The target is a bacterial mucin-binding protein: MNPTDPQTPGAPINPDEPNGPKWPISTNYDKTVNETVSYVDQNGHVVAKQHTDSVNFTRTVVVDNVTGEVITSGAGTTAWTATNGDTTFDAVVSPVVPGSVADKAQTAAVTDLNADSADVNETVTYTKVGSLVPS

The starting design is an 80-residue minibinder: MFKDIEIYGLEKPDGTTLLQGPIIKDEDGEEVAKFPAYVTLDKNKNIQDIIYAAEEDVTEEEKKEGKKELSEAIKEYLAQ

The two are predicted to dock like this:
Amino acid sequence: MNPTDPQTPGAPINPDEPNGPKWPISTNYDKTVNETVSYVDQNGHVVAKQHTDSVNFTRTVVVDNVTGEVITSGAGTTAWTATNGDTTFDAVVSPVVPGSVADKAQTAAVTDLNADSADVNETVTYTKVGSLVPS
Amino acid sequence: MFKDIEIYGLEKPDGTTLLQGPIIKDEDGEEVAKFPAYVTLDKNKNIQDIIYAAEEDVTEEEKKEGKKELSEAIKEYLAQ
């Protein structure tokens, strides 16, 4: 199975056996890694529109069409590949919020993402401040 | 030439400072620079780094001139 196959992920292989073996779910051959950067004040209230990004990975897996078993060691199973060759979340500059300062100017870039990478969930916290104090 | 500056900063425990902006406006109130989203200062208040909102839109000449103007504006502001 791969993203182009006509089979419905998770559906019964035999429609007349609704409790029978099922096609594997799509995450066996199609995975998305998501980035969300949230911009909040110290009380958790949103102060800017969140940043979102994603990278997508696909492969072909061999499926036993009787049992629904995914056979990952078979000759027909391919390695995971990035759909558009994209394996990076770039650094994200924090929005300027008048009267407040972010706790970081930008997120770190995340490179060398793969199909098993965890989602990236960042929170940038803004502190309400006065003018820069002369000394 | 700039007329107004808005500077907000947070001094970190290590003595470095993160500045948001500065936003520089001309006498008509228009932002005269695609200048930084953030400026970092070392413990001596010298510019350590400049982080631009859209790096690809800023030429090297604009970076050089903007850095000079920012340094002067920050020193003037801190002298108040």
């Amino acid at each position: 199975m791969n993203p182009t196959d006509p089979q419905t992920p998770g559906a019964p292989i035999n429609p007349d056996e609704p409790n029978g073996p099922k096609w594997p779910i799509s995450t066996n051959y199609d995975k998305t890694v998501n980035e969300t950067v949230s911009y909040v004040d110290q009380n958790g209230h949103v102060v800017a529109k969140q940043h979102t990004d994603s990278v997508n990975f696909t492969r072909t897996v061999v499926v036993d069409n009787v049992t629904g078993e995914v056979i990952t060691s078979g000759a027909g199973t391919t390695a995971w590949t990035a759909t558009n060759g994209d394996t990076t979340f770039d650094a994200v500059v924090s929005p300027v919020v008048p009267g407040s300062v972010a706790d970081k100017a930008q997120t770190a870039a995340v490179t060398d993402l793969n199909a098993d990478s965890a989602d990236v969930n960042e929170t940038v916290t803004y502190t309400k401040v006065g003018s820069l104090v002369p000394s | 030439m700039f007329k107004d500056i808005e500077i907000y900063g947070l001094e970190k425990p290590d003595g470095t400072t993160l500045l948001q902006g500065p936003i520089i406006k001309d006498e008509d109130g228009e932002e005269v620079a695609k200048f930084p989203a953030y400026v970092t200062l070392d413990k001596n208040k010298n510019i350590q780094d400049i982080i631009y909102a859209a790096e690809e839109d800023v030429t090297e000449e604009e970076k050089k001139e903007g850095k000079k103007e920012l340094s002067e504006a920050i020193k003037e502001y801190l002298a108040q």

The site comprises two stretches of the target, V93 to Q106 and Y126 to P134. It is mostly loop, with short strand segments at S100 to A102 and at Y126 and T127. All structures and binding effects described here are computed, not measured. The starting design, which has no reliable bound pose, serves as the first lead, and every mutation is in the binder.

## Mutant 1: I5V, E31P, F35K

I5 lies in the binder's first strand, E31 in its fourth and F35 in a loop, none with assignable contacts. Put simply, these mutations are predicted to leave the binder sticking about as before. A smaller side chain, a proline and a new positive charge still yield no defined complex, and the lead stays.

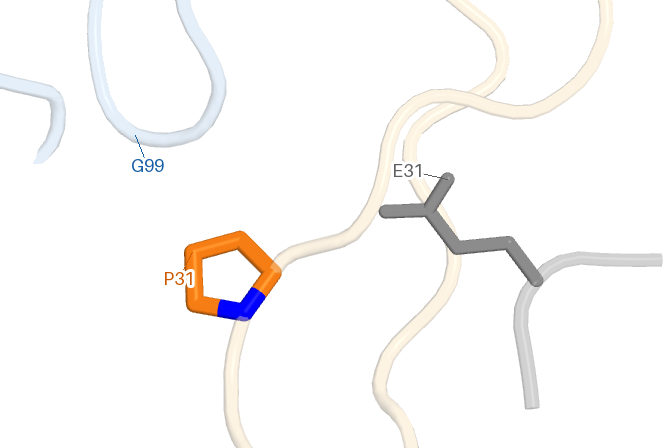
E31P is overlaid near target G99, with the old side chain gray, the new one orange and the target blue. Only one of the repeated predictions is pictured each time, with dashes for its possible hydrogen bonds; the text goes by what most predictions agree on, which may be fewer bonds.

## Mutant 2: L10M

L10 sits in the first strand, with no known target partner. Taken on its own, L10M appears binding-neutral in the prediction. The pose remains uncertain, so swapping branched leucine for flexible methionine seems insufficient to anchor the binder. It is not kept.

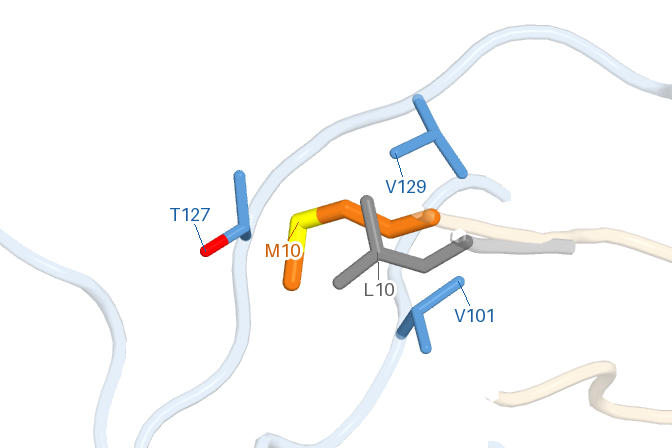
L10M is shown with target V101, T127 and V129.

## Mutant 3: D4Y, I5V, Q20E

D4 and I5 belong to the first strand and Q20 to the second, all without defined contacts. This variant is predicted to be the stronger binder, and it becomes the current lead.

A credible pose emerges. Y4 grazes target S135, and V5 forms a backbone-to-backbone hydrogen bond with that serine. E20 rests against target V96 and hydrogen-bonds to the backbone of V97. Glutamate may suit this loop because its carboxylate accepts hydrogen bonds from exposed backbone amides, although none of the three mutations is tested alone.

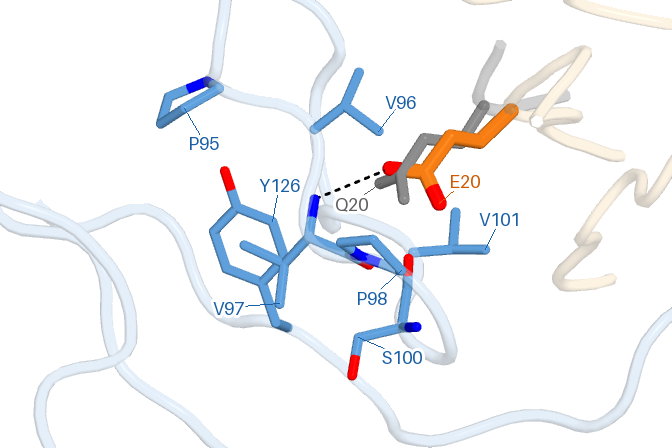
Q20E is shown with target V96, V97, P98 and S100.

## Mutant 4: L19Y

L19, in the second strand, makes slight contact with target L132. L19Y renders the binder less sticky in the model and is dropped. The pose becomes uncertain. Tyrosine may be too bulky or polar here, though so small an original contact explains little.

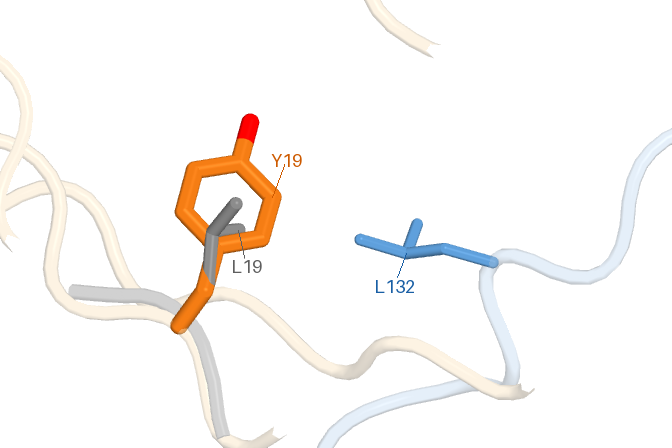
L19Y is shown with target L132.

## Mutant 5: E20L, P36L, Y38L

E20 engages target V96 and V97, and the loop residue P36 also leans on V96. Y38, in the fifth strand, lies against target V93, S94, V96, A102 and A105 and hydrogen-bonds to the backbone of S94 and P95. These changes sharply decrease predicted affinity, and the lead is unchanged.

No reliable pose survives. Leucine is hydrophobic, like much of this surface, but its side chain cannot hydrogen-bond and lacks both tyrosine's broad ring and proline's backbone constraint. Any of these losses could contribute.

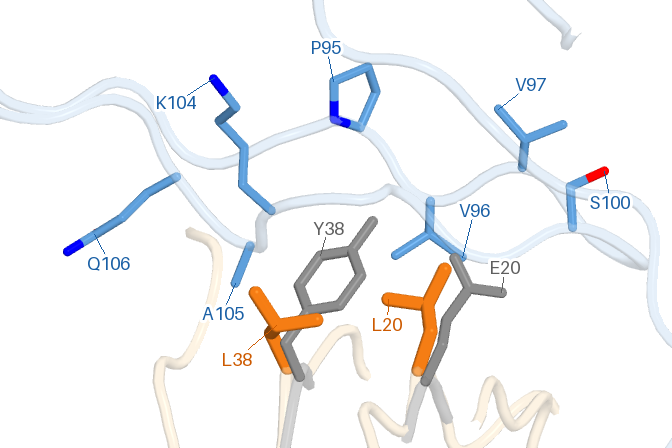
Y38L and E20L are overlaid on the earlier pose beside target P95, V96, V97 and A105.

## Mutant 6: K12I, P36M, A73Y

K12, in the first strand, hydrogen-bonds to the backbone of target D103. P36 contacts target V96, and A73, in the helix, brushes V133. In short, the mutant is predicted to stick far less tightly and is discarded.

The pose is again undefined. Isoleucine cannot donate lysine's hydrogen bond, methionine may loosen the loop, and tyrosine may crowd the helix. P36 is replaced in both this mutant and the previous one, which suggests, without proving, that it matters.

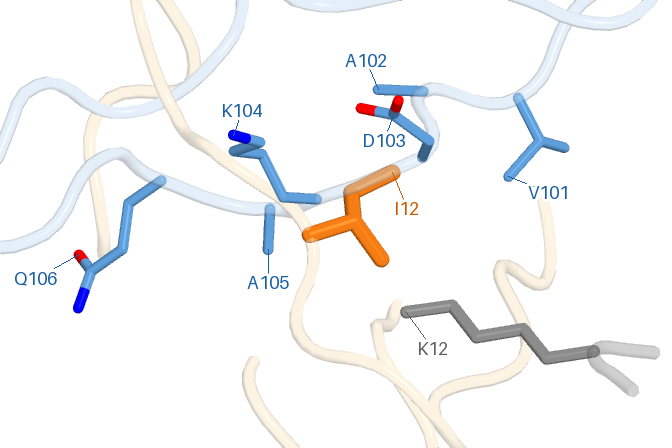
K12I is overlaid on the earlier pose beside target A102, D103 and K104.

## Mutant 7: L10M, Y38W, E55Q

L10 now lies against target V101 and T127, Y38 occupies the patch around V96 and A102, and the loop residue E55 has no persistent contact. Taken together, the mutations appear to favor binding in the prediction, and all three enter the current lead.

M10 reaches target V129 as well. W38 keeps the hydrogen bond to the S94 backbone and adds V101 and Y126, while giving up V93 and the bond to P95. Q55 stays off the interface. Elsewhere, binder E20 gains bonds to the G99 and S100 backbone, whereas E76 loses its contact with V133 and Q80 its bond to L132. The larger indole plausibly covers the hydrophobic patch better while still offering a hydrogen-bond donor, but its contribution is not isolated.

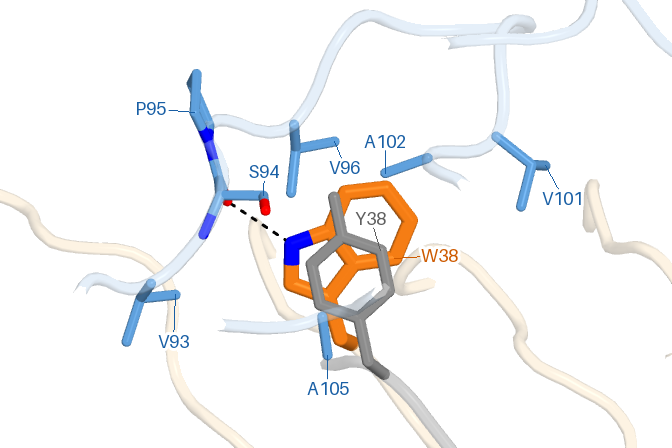
Y38W is shown with target S94, V96, V101, A102 and A105.

## Mutant 8: Y8M, G9N, E20K

In the first strand, Y8 lies against target G99, V129 and G130, and G9 skims V101, V129 and L132. E20 contacts target V96, P98 and V101 and bonds to the G99 and S100 backbone. The variant is predicted to be a much weaker binder than the current lead, which stands.

No dependable pose remains. Methionine removes a flat ring, asparagine adds bulk where room may be scarce, and lysine replaces a hydrogen-bond acceptor with a donor of opposite charge. Like mutant 5, this fits a preference for an acceptor at position 20 without establishing one.

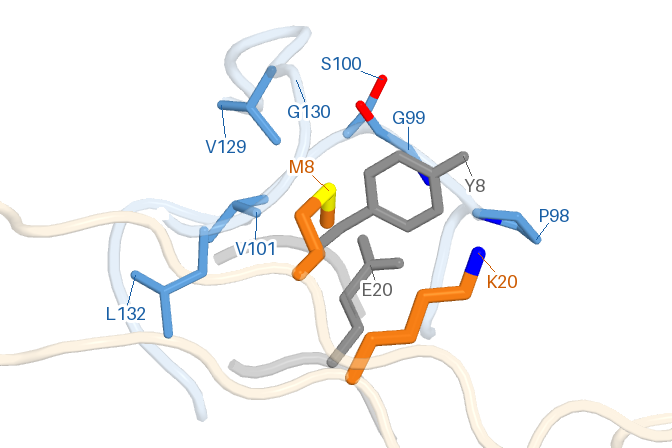
Y8M and E20K are overlaid on the earlier pose beside target G99, S100, V129 and G130.

## Mutant 9: D49E

D49, in the sixth strand, has no lasting contact with the target. D49E renders the binder far stickier in the model and is carried into the current lead.

One methylene longer, E49 just reaches target Q106. Elsewhere, binder E6 gains packing and a hydrogen bond with S131, E31 meets P98, and E20 loses its bond to S100. The local contact seems too slight to explain the gain, so a shift in how the whole binder sits may be responsible.

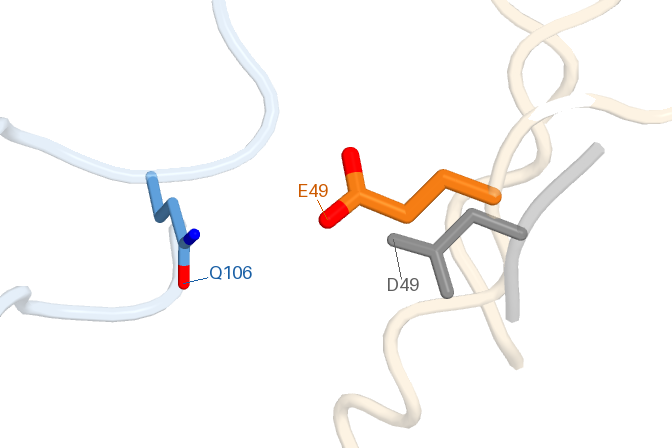
D49E is shown with target Q106.

## Mutant 10: D57E

D57 occupies a loop and makes no consistent target contact. This change greatly decreases computed affinity and is not retained. E57 is also off the interface, yet binder E6 loses both interactions with target S131, and I7 loses its packing on V133. The effect is presumably indirect: the same substitution as in mutant 9 has the opposite result in a different setting.

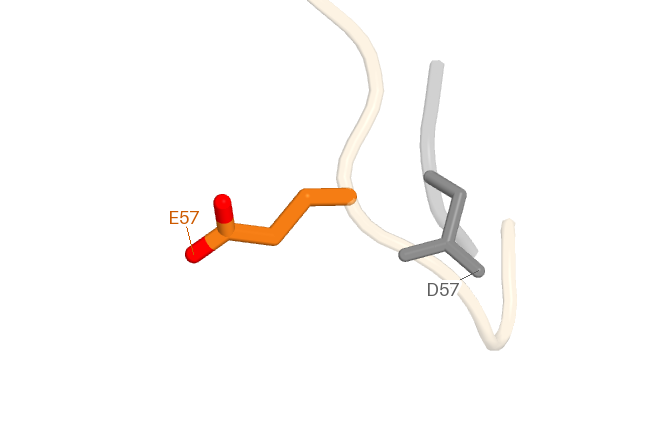
D57E is shown in overlay, with no target residue close enough to draw.

## Mutant 11: Q48T

Q48, in the sixth strand, has no regular target partner. Put simply, Q48T is predicted to make the binder hold far less tightly, so the lead stays. T48 has no partner either, but the contacts of binder E6 with S131 and E31 with P98 vanish, while E20 regains its bond to S100. This reverses the distant changes of mutant 9, for no evident local reason.

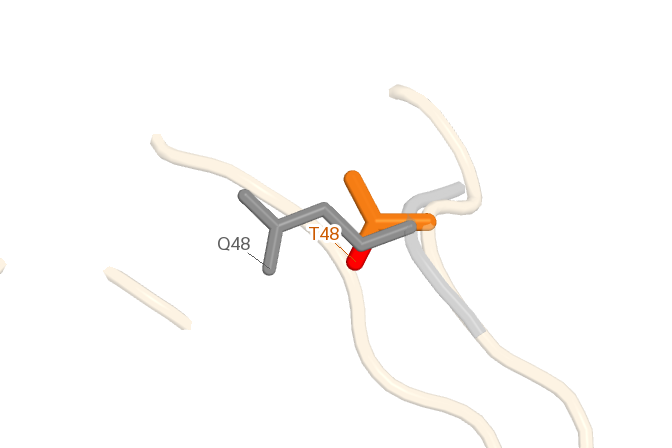
Q48T is shown, with no target residue within drawing range.

## Mutant 12: I23T, E49D, A73Q

I23, in the third strand, rests on target P98, while E49 and A73 lightly touch Q106 and V133, respectively. Together, these mutations appear to strongly disfavor binding in the model and are set aside.

None of the new residues holds a contact. Binder E6 also loses packing on S131, and I7 loses its bond to S131 and packing on V133. Small, polar threonine probably covers proline poorly, but E49D undoes a large predicted gain and could account for much of the loss.

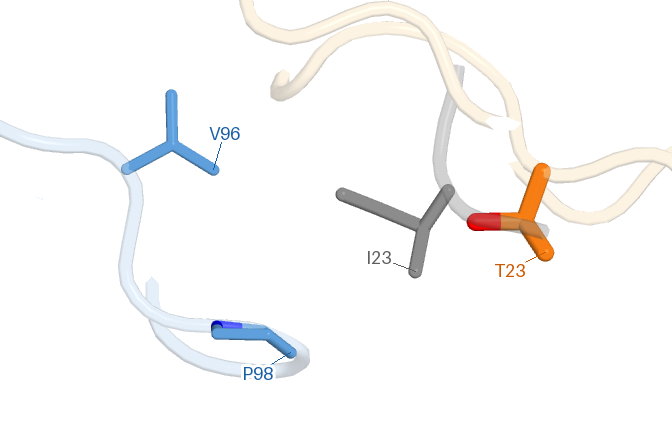
I23T is shown with target V96 and P98.

## Mutant 13: I7H, A53V, A73H

I7, in the first strand, lies against target L132 and V133, and its backbone hydrogen-bonds to S131 and L132. The loop residue A53 grazes target V93, S94 and V96, and A73 grazes V133. The variant is computed to be much the weaker binder, and the current lead remains.

H7 keeps only the backbone bond to L132, V53 packs against V93, and H73 has no steady partner. Binder E6, E31 and E76 lose their packing too. Polar histidine likely matches the aliphatic L132 and V133 poorly, though the other mutations may share responsibility.

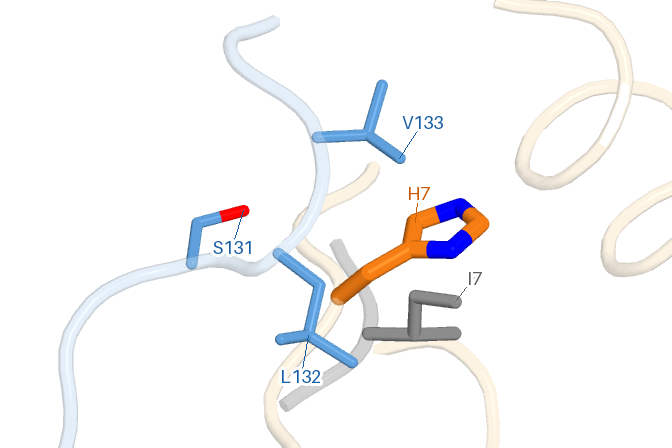
I7H is shown with target S131, L132 and V133.

## Mutant 14: V58A

V58 sits in a loop without sustained target contact. V58A renders the binder far less sticky in the prediction and is not adopted. A58 makes no contact either, but packing is lost between binder E6 and S131, L18 and A105, and E31 and P98. Valine may support the binder's own fold, something the interface contacts cannot confirm.

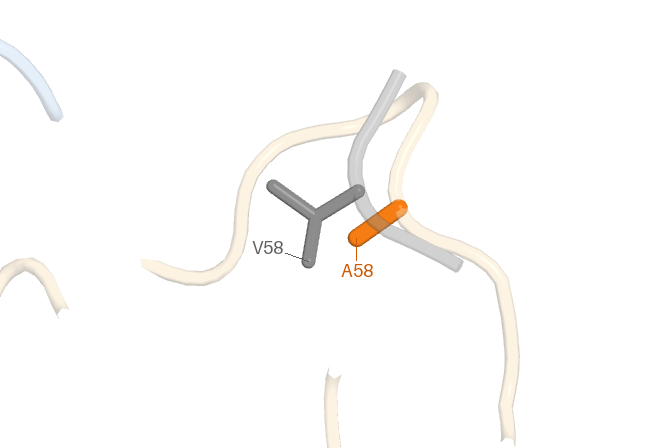
V58A is shown in overlay, with no target residue near enough to appear.

## Mutant 15: I23V, Y52R, E76L

I23 contacts target P98, Y52 in the sixth strand brushes V93, and E76 in the helix lies against V133 and P134. These changes steeply decrease predicted affinity, leaving the lead in place.

The pose can no longer be assigned. Valine may fall short of P98, arginine brings charge near a hydrophobic residue, and leucine removes a charge from the helix. Their effects cannot be separated.

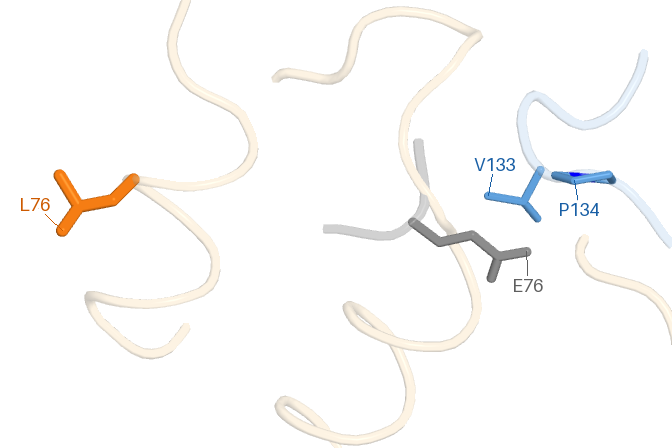
E76L is overlaid on the earlier pose beside target V133 and P134.

## Mutant 16: I7F, M10L, I23Y

I7 engages target S131 to V133, M10 contacts V101 and T127, and I23 rests on P98. In plain terms, the mutant is predicted to stick far less tightly and is not kept.

F7 retains only the backbone bond to L132. L10 contacts V101 and V129, and Y23 still meets P98. Packing is also lost between binder E20 and V96, E31 and P98, and E76 and V133. Phenylalanine loses the same contacts as histidine, suggesting that position 7 depends on shape as well as hydrophobicity, although neither mutation is tested alone.

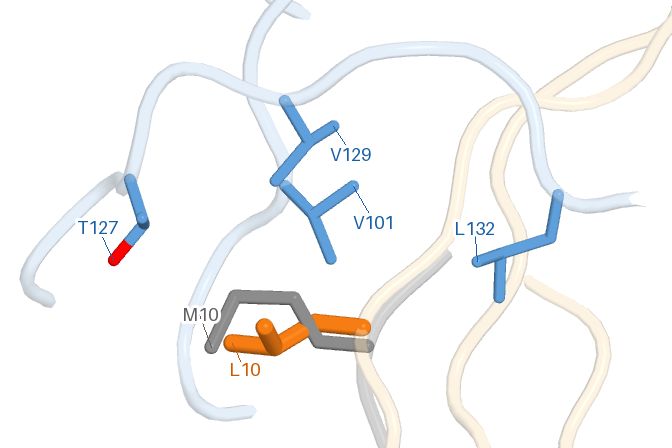
M10L is shown with target V101, T127, V129 and L132.

## The final design

The best design overall is mutant 9, which carries D4Y, I5V, L10M, Q20E, Y38W, D49E and E55Q. It has a confidently modelled interface and is predicted to bind far better than the start.

Its sequence is: MFKYVEIYGMEKPDGTTLLEGPIIKDEDGEEVAKFPAWVTLDKNKNIQEIIYAAQEDVTEEEKKEGKKELSEAIKEYLAQ

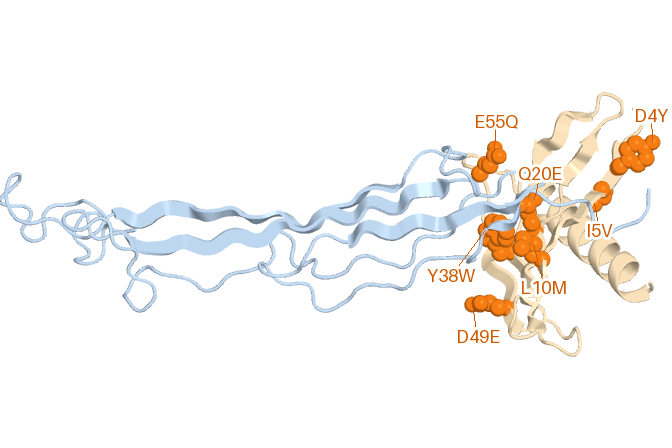
The final complex is shown with the target pale blue, the binder pale orange and side chains that differ from the start as orange spheres.

## What the target wants

The predictions favor hydrophobic coverage combined with hydrogen bonds to the target's exposed backbone. At binder position 38, a large aromatic donor such as tryptophan covers target V96, V101, A102, A105 and Y126 and bonds to S94. Around it, P36 meets V96, L18 meets V101, K104 and A105, and I51 meets V93 and Q106. An acceptor such as E20 suits the backbone at target G99, while I23 and E31 pack against P98.

The binder's first strand carries the other half of the interface. Polar E6 bonds to target S131, branched I7 fits L132 and V133, and aromatic Y8 covers G99 and V129 to S131. Hydrophobic M10 meets V101 and T127, and K12 donates a bond to the D103 backbone. At the binder's C-terminal end, E76, Y77 and Q80 engage target L132 to P134.

The predictions argue against rings at position 7, leucine or lysine at 20, leucine at 38, replacing P36 and enlarging A73, although all of these come from combined mutations. The single-mutation evidence favors E49 and keeping L19, Q48, D57 and V58, even though these residues touch the target little or not at all.